Nanobody replacements against a VapC family toxin

The target is a type II toxin-antitoxin system VapC family toxin from Halobacteria, possibly one domain of it.

Target sequence: MSVPDRVVFDIEPIVAHADDEPGSESVEEYLNAITAENATGYISRVNLTEIRYIIARKYDRNVADEYLDWLLDLGLTPVNIEALWDNAAEYVIEYNPSLGDSFALATAEAVDGTLLVGADDDYDDITTVAIERFREDPA

Starting nanobody, numbered sequentially along the chain: EVQLVESGGGLVQPGGSLRLSCAASGFTFGLYIMSWVRQAPGKGLEWIGRIITASSIYYNPSLKSLVTISRDNSKNTLYLQMNSLRAEDTATYYCARSKPTPQGIAVDELSGIDYWGQGTTVTVSS

Predicted complex (target, then binder):
């Protein structure tokens, strides 16, 4: 599989991997490319915040800490809010995604990367960033 | 297909040291949680420890001073260094894999293991 040189994650591919949902194997291919240094992976601090509380609520704080440590150690580069906030606001104004999705979009634009998304149609109108889907919508 | 092949077992004198290796294939080794488990003759399984990342390593507290787990992702190899061996360390030593998910992290010790190696036998005897 050909993985983009720069891959940006929002919460959806990470949660799909974390919960072993449909598409988790596809997400694993992107993560493999990043840890092998064949691609560079990015994630905004807002999306890391979301992952932390989602996992902590389902399991506990220690499990969330360990999973986040694993995720960052494999090579994902966190992108700080200060670089993103103004452009994330513009994405909310123009397209009305969730706040988390707006930071993921802003991250993809800032690093000239490809945003990895699920089957959601909300991205069809966005032309400012490259978008790649890790899974298909079930029938 | 997933394969885990342990090596480096054998006969060692009390007080000696031994390094076991586990060669992994058929999956992306660097992404997975890896564990060492042992089984002494006539006994149950005893968890030795697990490695999530090079900096995230957890040990059975009763064995922590005697063993060191490491991995070399460029060689797809997991290692177990054992020191100051005693007769009670005589066992079959297994390499094992767990998924790197919150479920795999949350399940302690043996329950999250999805693949096992064949084992390598260590005998500590004069």
């Amino acid at each position: 599989m050909s993985v983009p040189d720069r891959v940006v994650f929002d919460i959806e591919p990470i949660v799909a991997h974390a919960d072993d949902e449909p598409g988790s194997e596809s997400v694993e291919e992107y993560l493999n490319a990043i840890t092998a240094e064949n691609a560079t992976g990015y994630i905004s601090r807002v999306n890391l915040t979301e992952i932390r509380y989602i996992i902590a609520r389902k399991y506990d704080r220690n499990v969330a800490d360990e999973y986040l440590d694993w995720l960052l150690d494999l090579g994902l580069t966190p992108v700080n809010i200060e670089a993103l906030w103004d452009n994330a606001a513009e994405y909310v104004i123009e397209y009305n995604p969730s706040l988390g999705d707006s930071f993921a979009l802003a991250t993809a634009e800032a690093v000239d990367g490809t945003l990895l998304v699920g089957a959601d149609d909300d991205y069809d109108d966005i032309t400012t960033v490259a978008i790649e889907r890790f899974r298909e919508d079930p029938a | 297909e997933v394969q885990l092949v342990e090596s480096g077992g054998g006969l060692v004198q009390p007080g000696g040291s031994l390094r076991l290796s586990c060669a992994a294939s058929g999956f992306t080794f660097g992404l997975y949680i890896m564990s060492w488990v042992r089984q002494a003759p006539g006994k149950g399984l005893e968890w030795i420890g697990r490695i999530i990342t090079a900096s995230s390593i957890y040990y059975n507290p009763s064995l922590k001073s005697l063993v060191t787990i490491s991995r070399d992702n460029s060689k797809n190899t997991l290692y177990l260094q054992m020191n100051s061996l005693r007769a009670e360390d005589t066992a079959t030593y297994y390499c094992a894999r767990s998924k790197p998910t919150p479920q795999g992290i949350a399940v302690d010790e043996l329950s999250g293991i999805d693949y096992w190696g064949q084992g390598t036998t260590v005998t500590v005897s004069s």

All structures and outcomes here are computed predictions, so experiments might show something different.

1. Problem: With the starting nanobody as the template, the best design so far, what does Y32→T/T53→N do?

Solution: The predicted effect is strongly negative. In the template, Y32 in CDR1 hydrogen-bonds to target E28, and T53 in CDR2 rests against target W70 and D73. The variant cannot be placed reliably, so neither replacement can be singled out. The template stays.

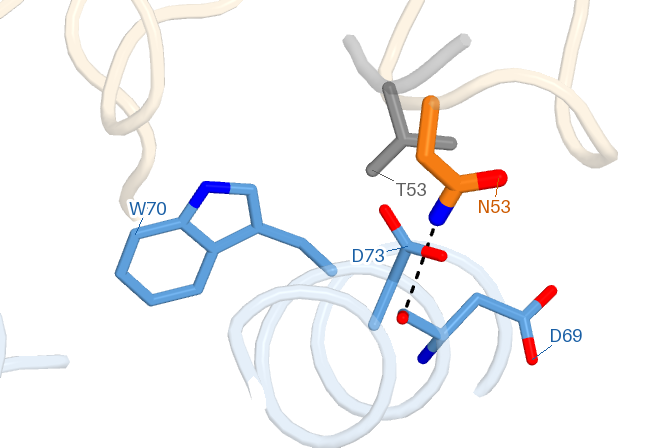
T53→N beside target D69, W70 and D73, with the old side chain gray, the new one orange and target residues blue. Throughout, dashed lines are the polar contacts of just the one model drawn; a bond that most other predictions lack is treated as absent in the text.

2. Problem: How does T101→I/I105→R in CDR3 fare?

Solution: It is inferior by the score and is dropped. I101 reaches target H17 and D20 as well as A18. R105 forms a salt bridge with target E66 but gives up isoleucine's packing against V63, E66 and Y67, and binder Y32 loses its hydrogen bond. The charge pair may not repay the lost hydrophobic contact.

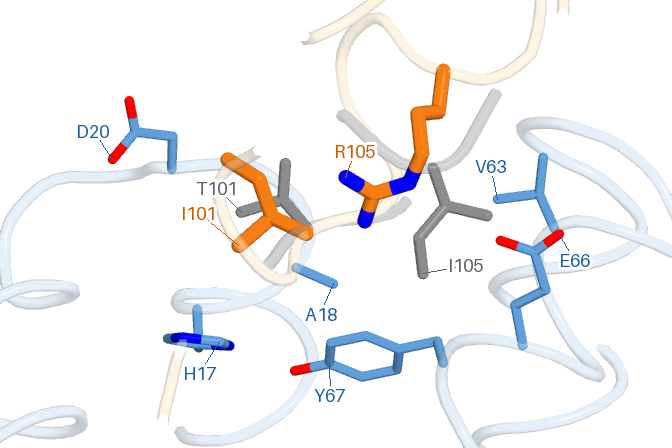
T101→I/I105→R with target H17, A18, D20, V63, E66 and Y67.

3. Problem: What follows from P100→E/Q103→K in CDR3?

Solution: The pair is predicted to be very damaging and is discarded. P100 lies against target W70, and Q103 against target Y59. Charged side chains may suit these aromatic neighbors poorly, but the variant has no dependable placement to confirm this.

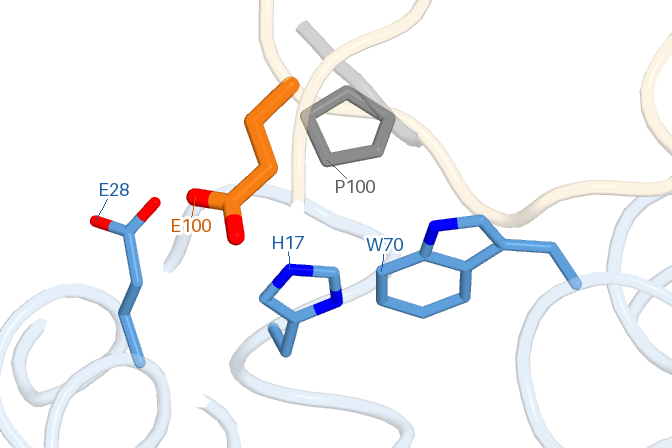
P100→E laid onto the template's pose, with target H17, E28 and W70.

4. Problem: What does Y32→H in CDR1 do alone?

Solution: The predicted effect is negative, so tyrosine stays. Y32 packs against and hydrogen-bonds to target E28, whereas histidine only grazes it, probably because it is shorter. Binder L31 also loses contact with target T35.

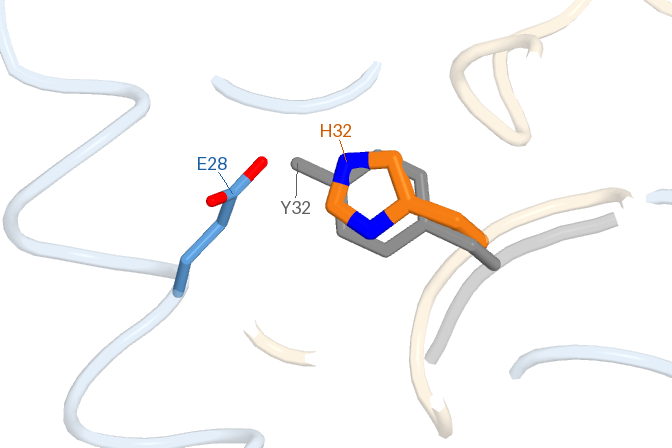
Y32→H beside target E28.

5. Problem: How does L31→S/A54→D/Q103→W, spanning all three CDRs, compare?

Solution: It is far inferior by the score and is set aside. Binder L31 contacts target E28, L31, N32, T35, W70 and L74, Q103 touches target Y59, and A54 has no stable partner. Serine may strip away useful packing, and aspartate may repel nearby target acids, but the variant's position is too uncertain to tell.

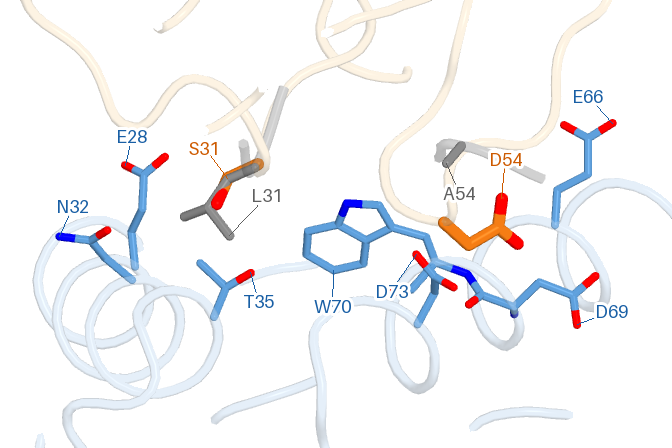
L31→S/A54→D laid onto the template's pose, with target E28, N32, T35, E66, D69, W70 and D73.

6. Problem: What happens with P100→V in CDR3?

Solution: The predicted effect is strongly positive, and this becomes the template. Valine lies against target W70, as proline does. The backbone hydrogen bond to W70 passes from binder L31 to G30, and binder K99 gains a salt bridge with target E28, while L31 leaves target N32 and T35. Valine plausibly frees the loop from proline's constraint while staying nonpolar, unlike the glutamate of step 3.

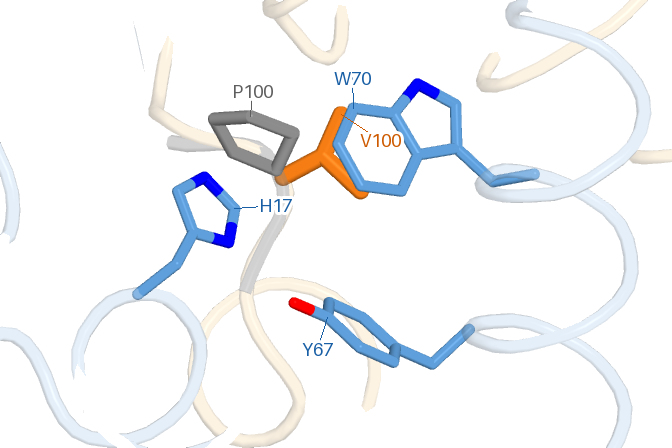
P100→V with target H17, Y67 and W70.

7. Problem: What does T53→W in CDR2 bring?

Solution: It is predicted to be damaging, and threonine remains. Tryptophan keeps the contacts with target W70 and D73 and adds D69, so the contacts alone do not explain the result. A bulky ring may sit poorly between two acids.

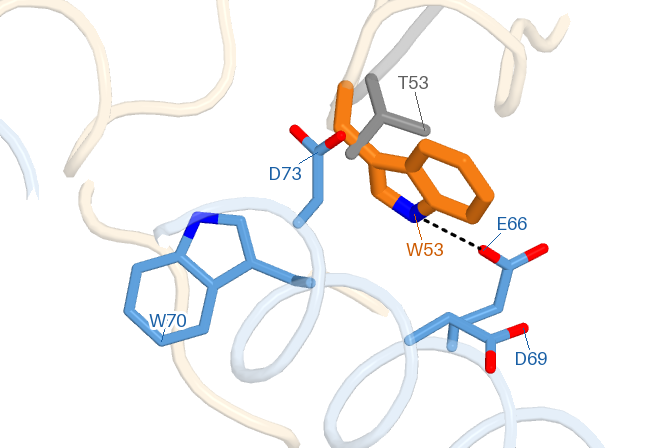
T53→W with target E66, D69, W70 and D73.

8. Problem: How does T28→N/T101→I/I105→V, in CDR1 and CDR3, turn out?

Solution: By the score it is far inferior, leaving the template unchanged. N28 retains the hydrogen bond to target N32, and I101 still meets target A18. The shorter V105 keeps target E66 but loses V63 and Y67, which may matter. However, the bonds that binder G30 and K99 gain in step 6 also vanish, as does the contact of binder A106 with target Y59.

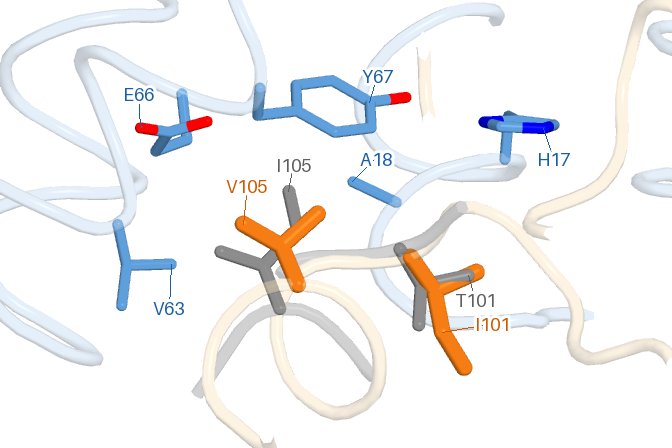
T101→I/I105→V with target H17, A18, V63, E66 and Y67.

9. Problem: What comes of Y58→H/P102→R, in CDR2 and CDR3?

Solution: The predicted effect is strongly negative, and neither is kept. Y58 hydrogen-bonds to target E66, and P102 nestles among target A18, I55, Y59 and Y67. Neither new residue holds a lasting contact, and the nanobody shifts. That largely nonpolar pocket probably accommodates arginine badly, though the pair does not isolate it.

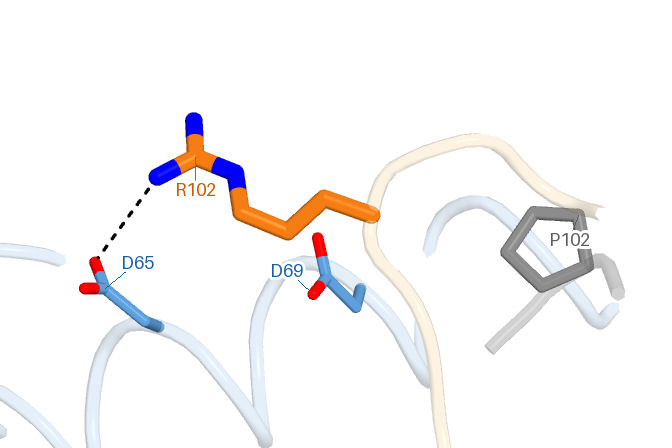
P102→R with target D65 and D69, the old binder laid onto the new pose.

10. Problem: How does P102→L/G104→N in CDR3 fare?

Solution: It is predicted to be advantageous, and both replacements enter the template. L102 keeps proline's partners, adds target V63 and makes a backbone-to-backbone hydrogen bond with target A18. Leucine offers nonpolar reach and a backbone NH that proline lacks, a plausible explanation, although N104 could contribute even without a stable contact. Binder R50 gains a salt bridge with target E66 and V100 reaches target Y67, while binder K99 loses both its salt bridges and Q103 leaves target Y59.

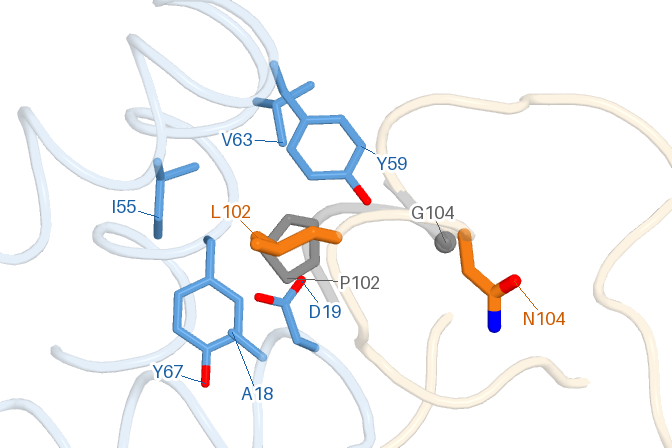
P102→L/G104→N with target A18, D19, I55, Y59, V63 and Y67.

11. Problem: What does D108→T in CDR3 do?

Solution: It is predicted to be tolerated, with essentially no change, and the template stays. Neither residue engages the target consistently, which probably explains why removing the charge matters so little.

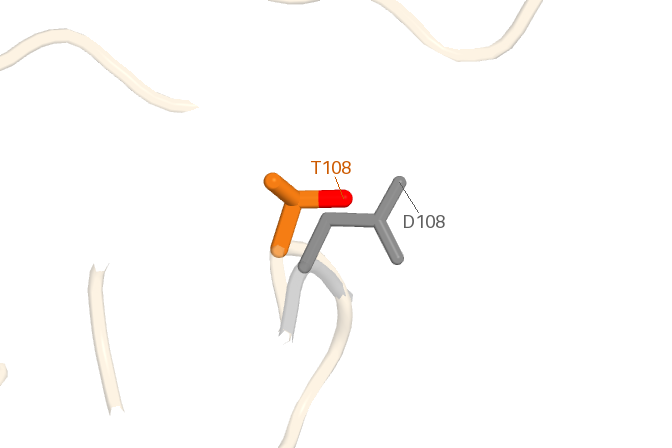
D108→T, with no target residue near enough to draw.

12. Problem: What follows from S55→I/L102→I, in CDR2 and CDR3?

Solution: The pair is inferior by the score and is not adopted. I102 preserves leucine's contacts and adds target D19. Binder S55 brushes target D69, while isoleucine there finds no regular partner. These small differences leave the decline unexplained.

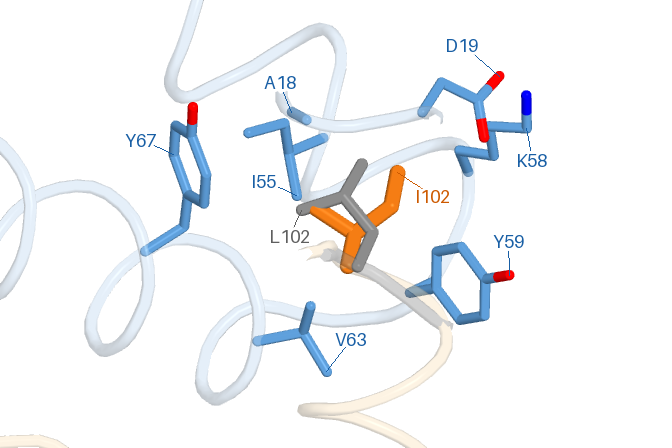
L102→I with target A18, D19, I55, K58, Y59, V63 and Y67.

13. Problem: How does I105→Y in CDR3 compare on its own?

Solution: It is predicted to be severely damaging, so isoleucine stays. Tyrosine touches target V63 and E66 but loses Y67, and the salt bridge from binder R50 to E66 disappears. The ring seems to fit this helix surface less well than a branched aliphatic chain.

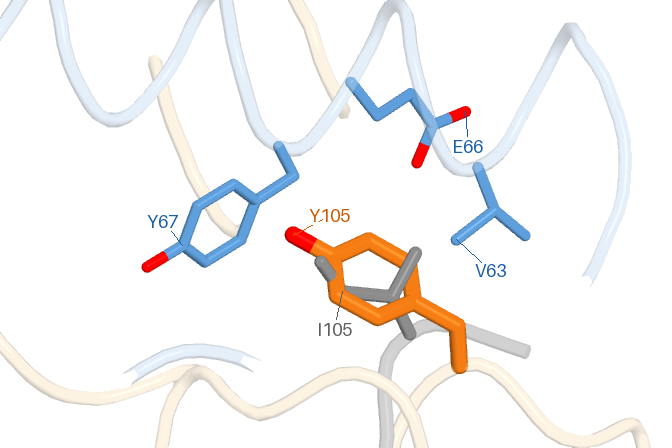
I105→Y with target V63, E66 and Y67.

14. Problem: What happens with G30→A/S55→R/Y58→K, in CDR1 and CDR2?

Solution: The design is superior by the score and becomes the template. A30 keeps the backbone hydrogen bond to target W70. R55 turns serine's glancing contact with target D69 into a salt bridge, and K58 skims target E66, where tyrosine by now has no persistent contact. Binder T28 moves its packing from target N32 to T35, while binder L31 and I52 gain target N32 and E66, respectively. Positive charge plausibly suits this acidic helix, but no replacement is isolated.

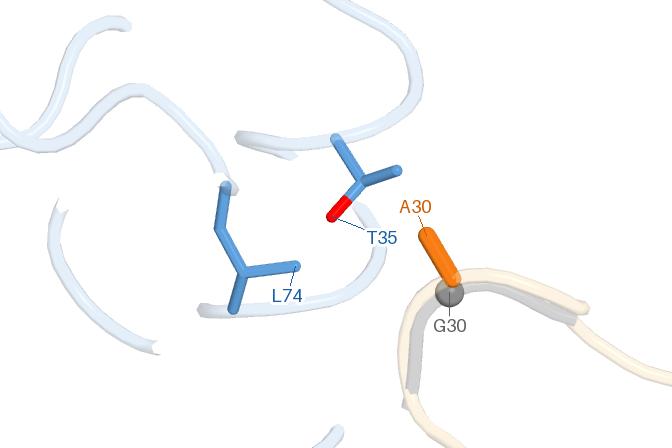
G30→A with target T35 and L74.

15. Problem: What does S56→Y/I105→F, in CDR2 and CDR3, bring?

Solution: The predicted effect is strongly negative, and the template stands. Y56 adds target D69 to serine's contact with E66, and F105 retains target V63, E66 and Y67. The CDR1 packing changes of step 14 reverse. The contacts hardly explain so large a drop, though two added rings may crowd the interface.

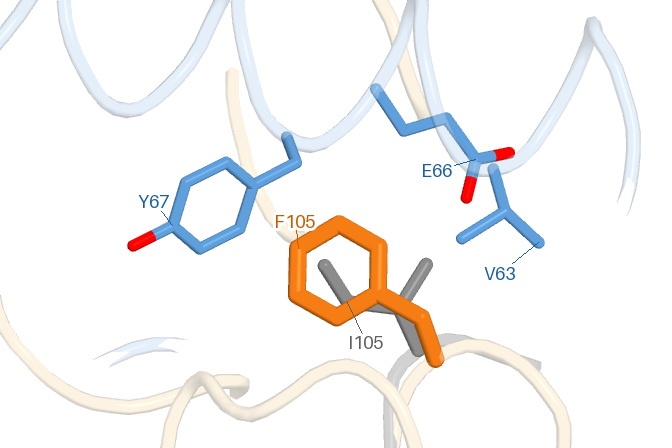
I105→F with target V63, E66 and Y67.

The best design overall carries G30→A/S55→R/Y58→K/P100→V/P102→L/G104→N. It is far superior to the start by the score, and its interface is predicted with confidence.

Final sequence: EVQLVESGGGLVQPGGSLRLSCAASGFTFALYIMSWVRQAPGKGLEWIGRIITARSIKYNPSLKSLVTISRDNSKNTLYLQMNSLRAEDTATYYCARSKVTLQNIAVDELSGIDYWGQGTTVTVSS

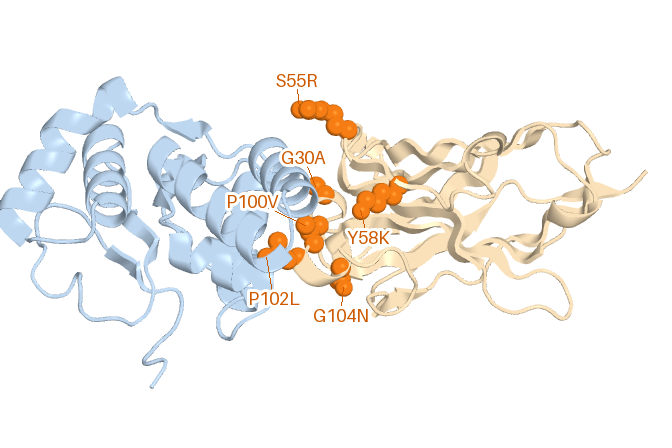
The final complex, with the target pale blue, the binder pale orange and side chains that differ from the start as orange spheres.

Against this target, the predictions favor aliphatic side chains in CDR3: V100 against target Y67 and W70, L102 among target A18, I55, Y59, V63 and Y67, and I105 across target V63, E66 and Y67. They also favor a CDR2 with positive charges, R50 and R55, facing target E66 and D69. Binder L31, I52, a compact T53 and the backbone of A30 gather around target W70.

The single replacements argue against tryptophan at binder position 53, tyrosine at 105 and, in the starting design, histidine at 32. Combined replacements suggest, less certainly, avoiding charge at 100 or 102 and serine at 31. Every tested design that gives up I105 is predicted to be inferior.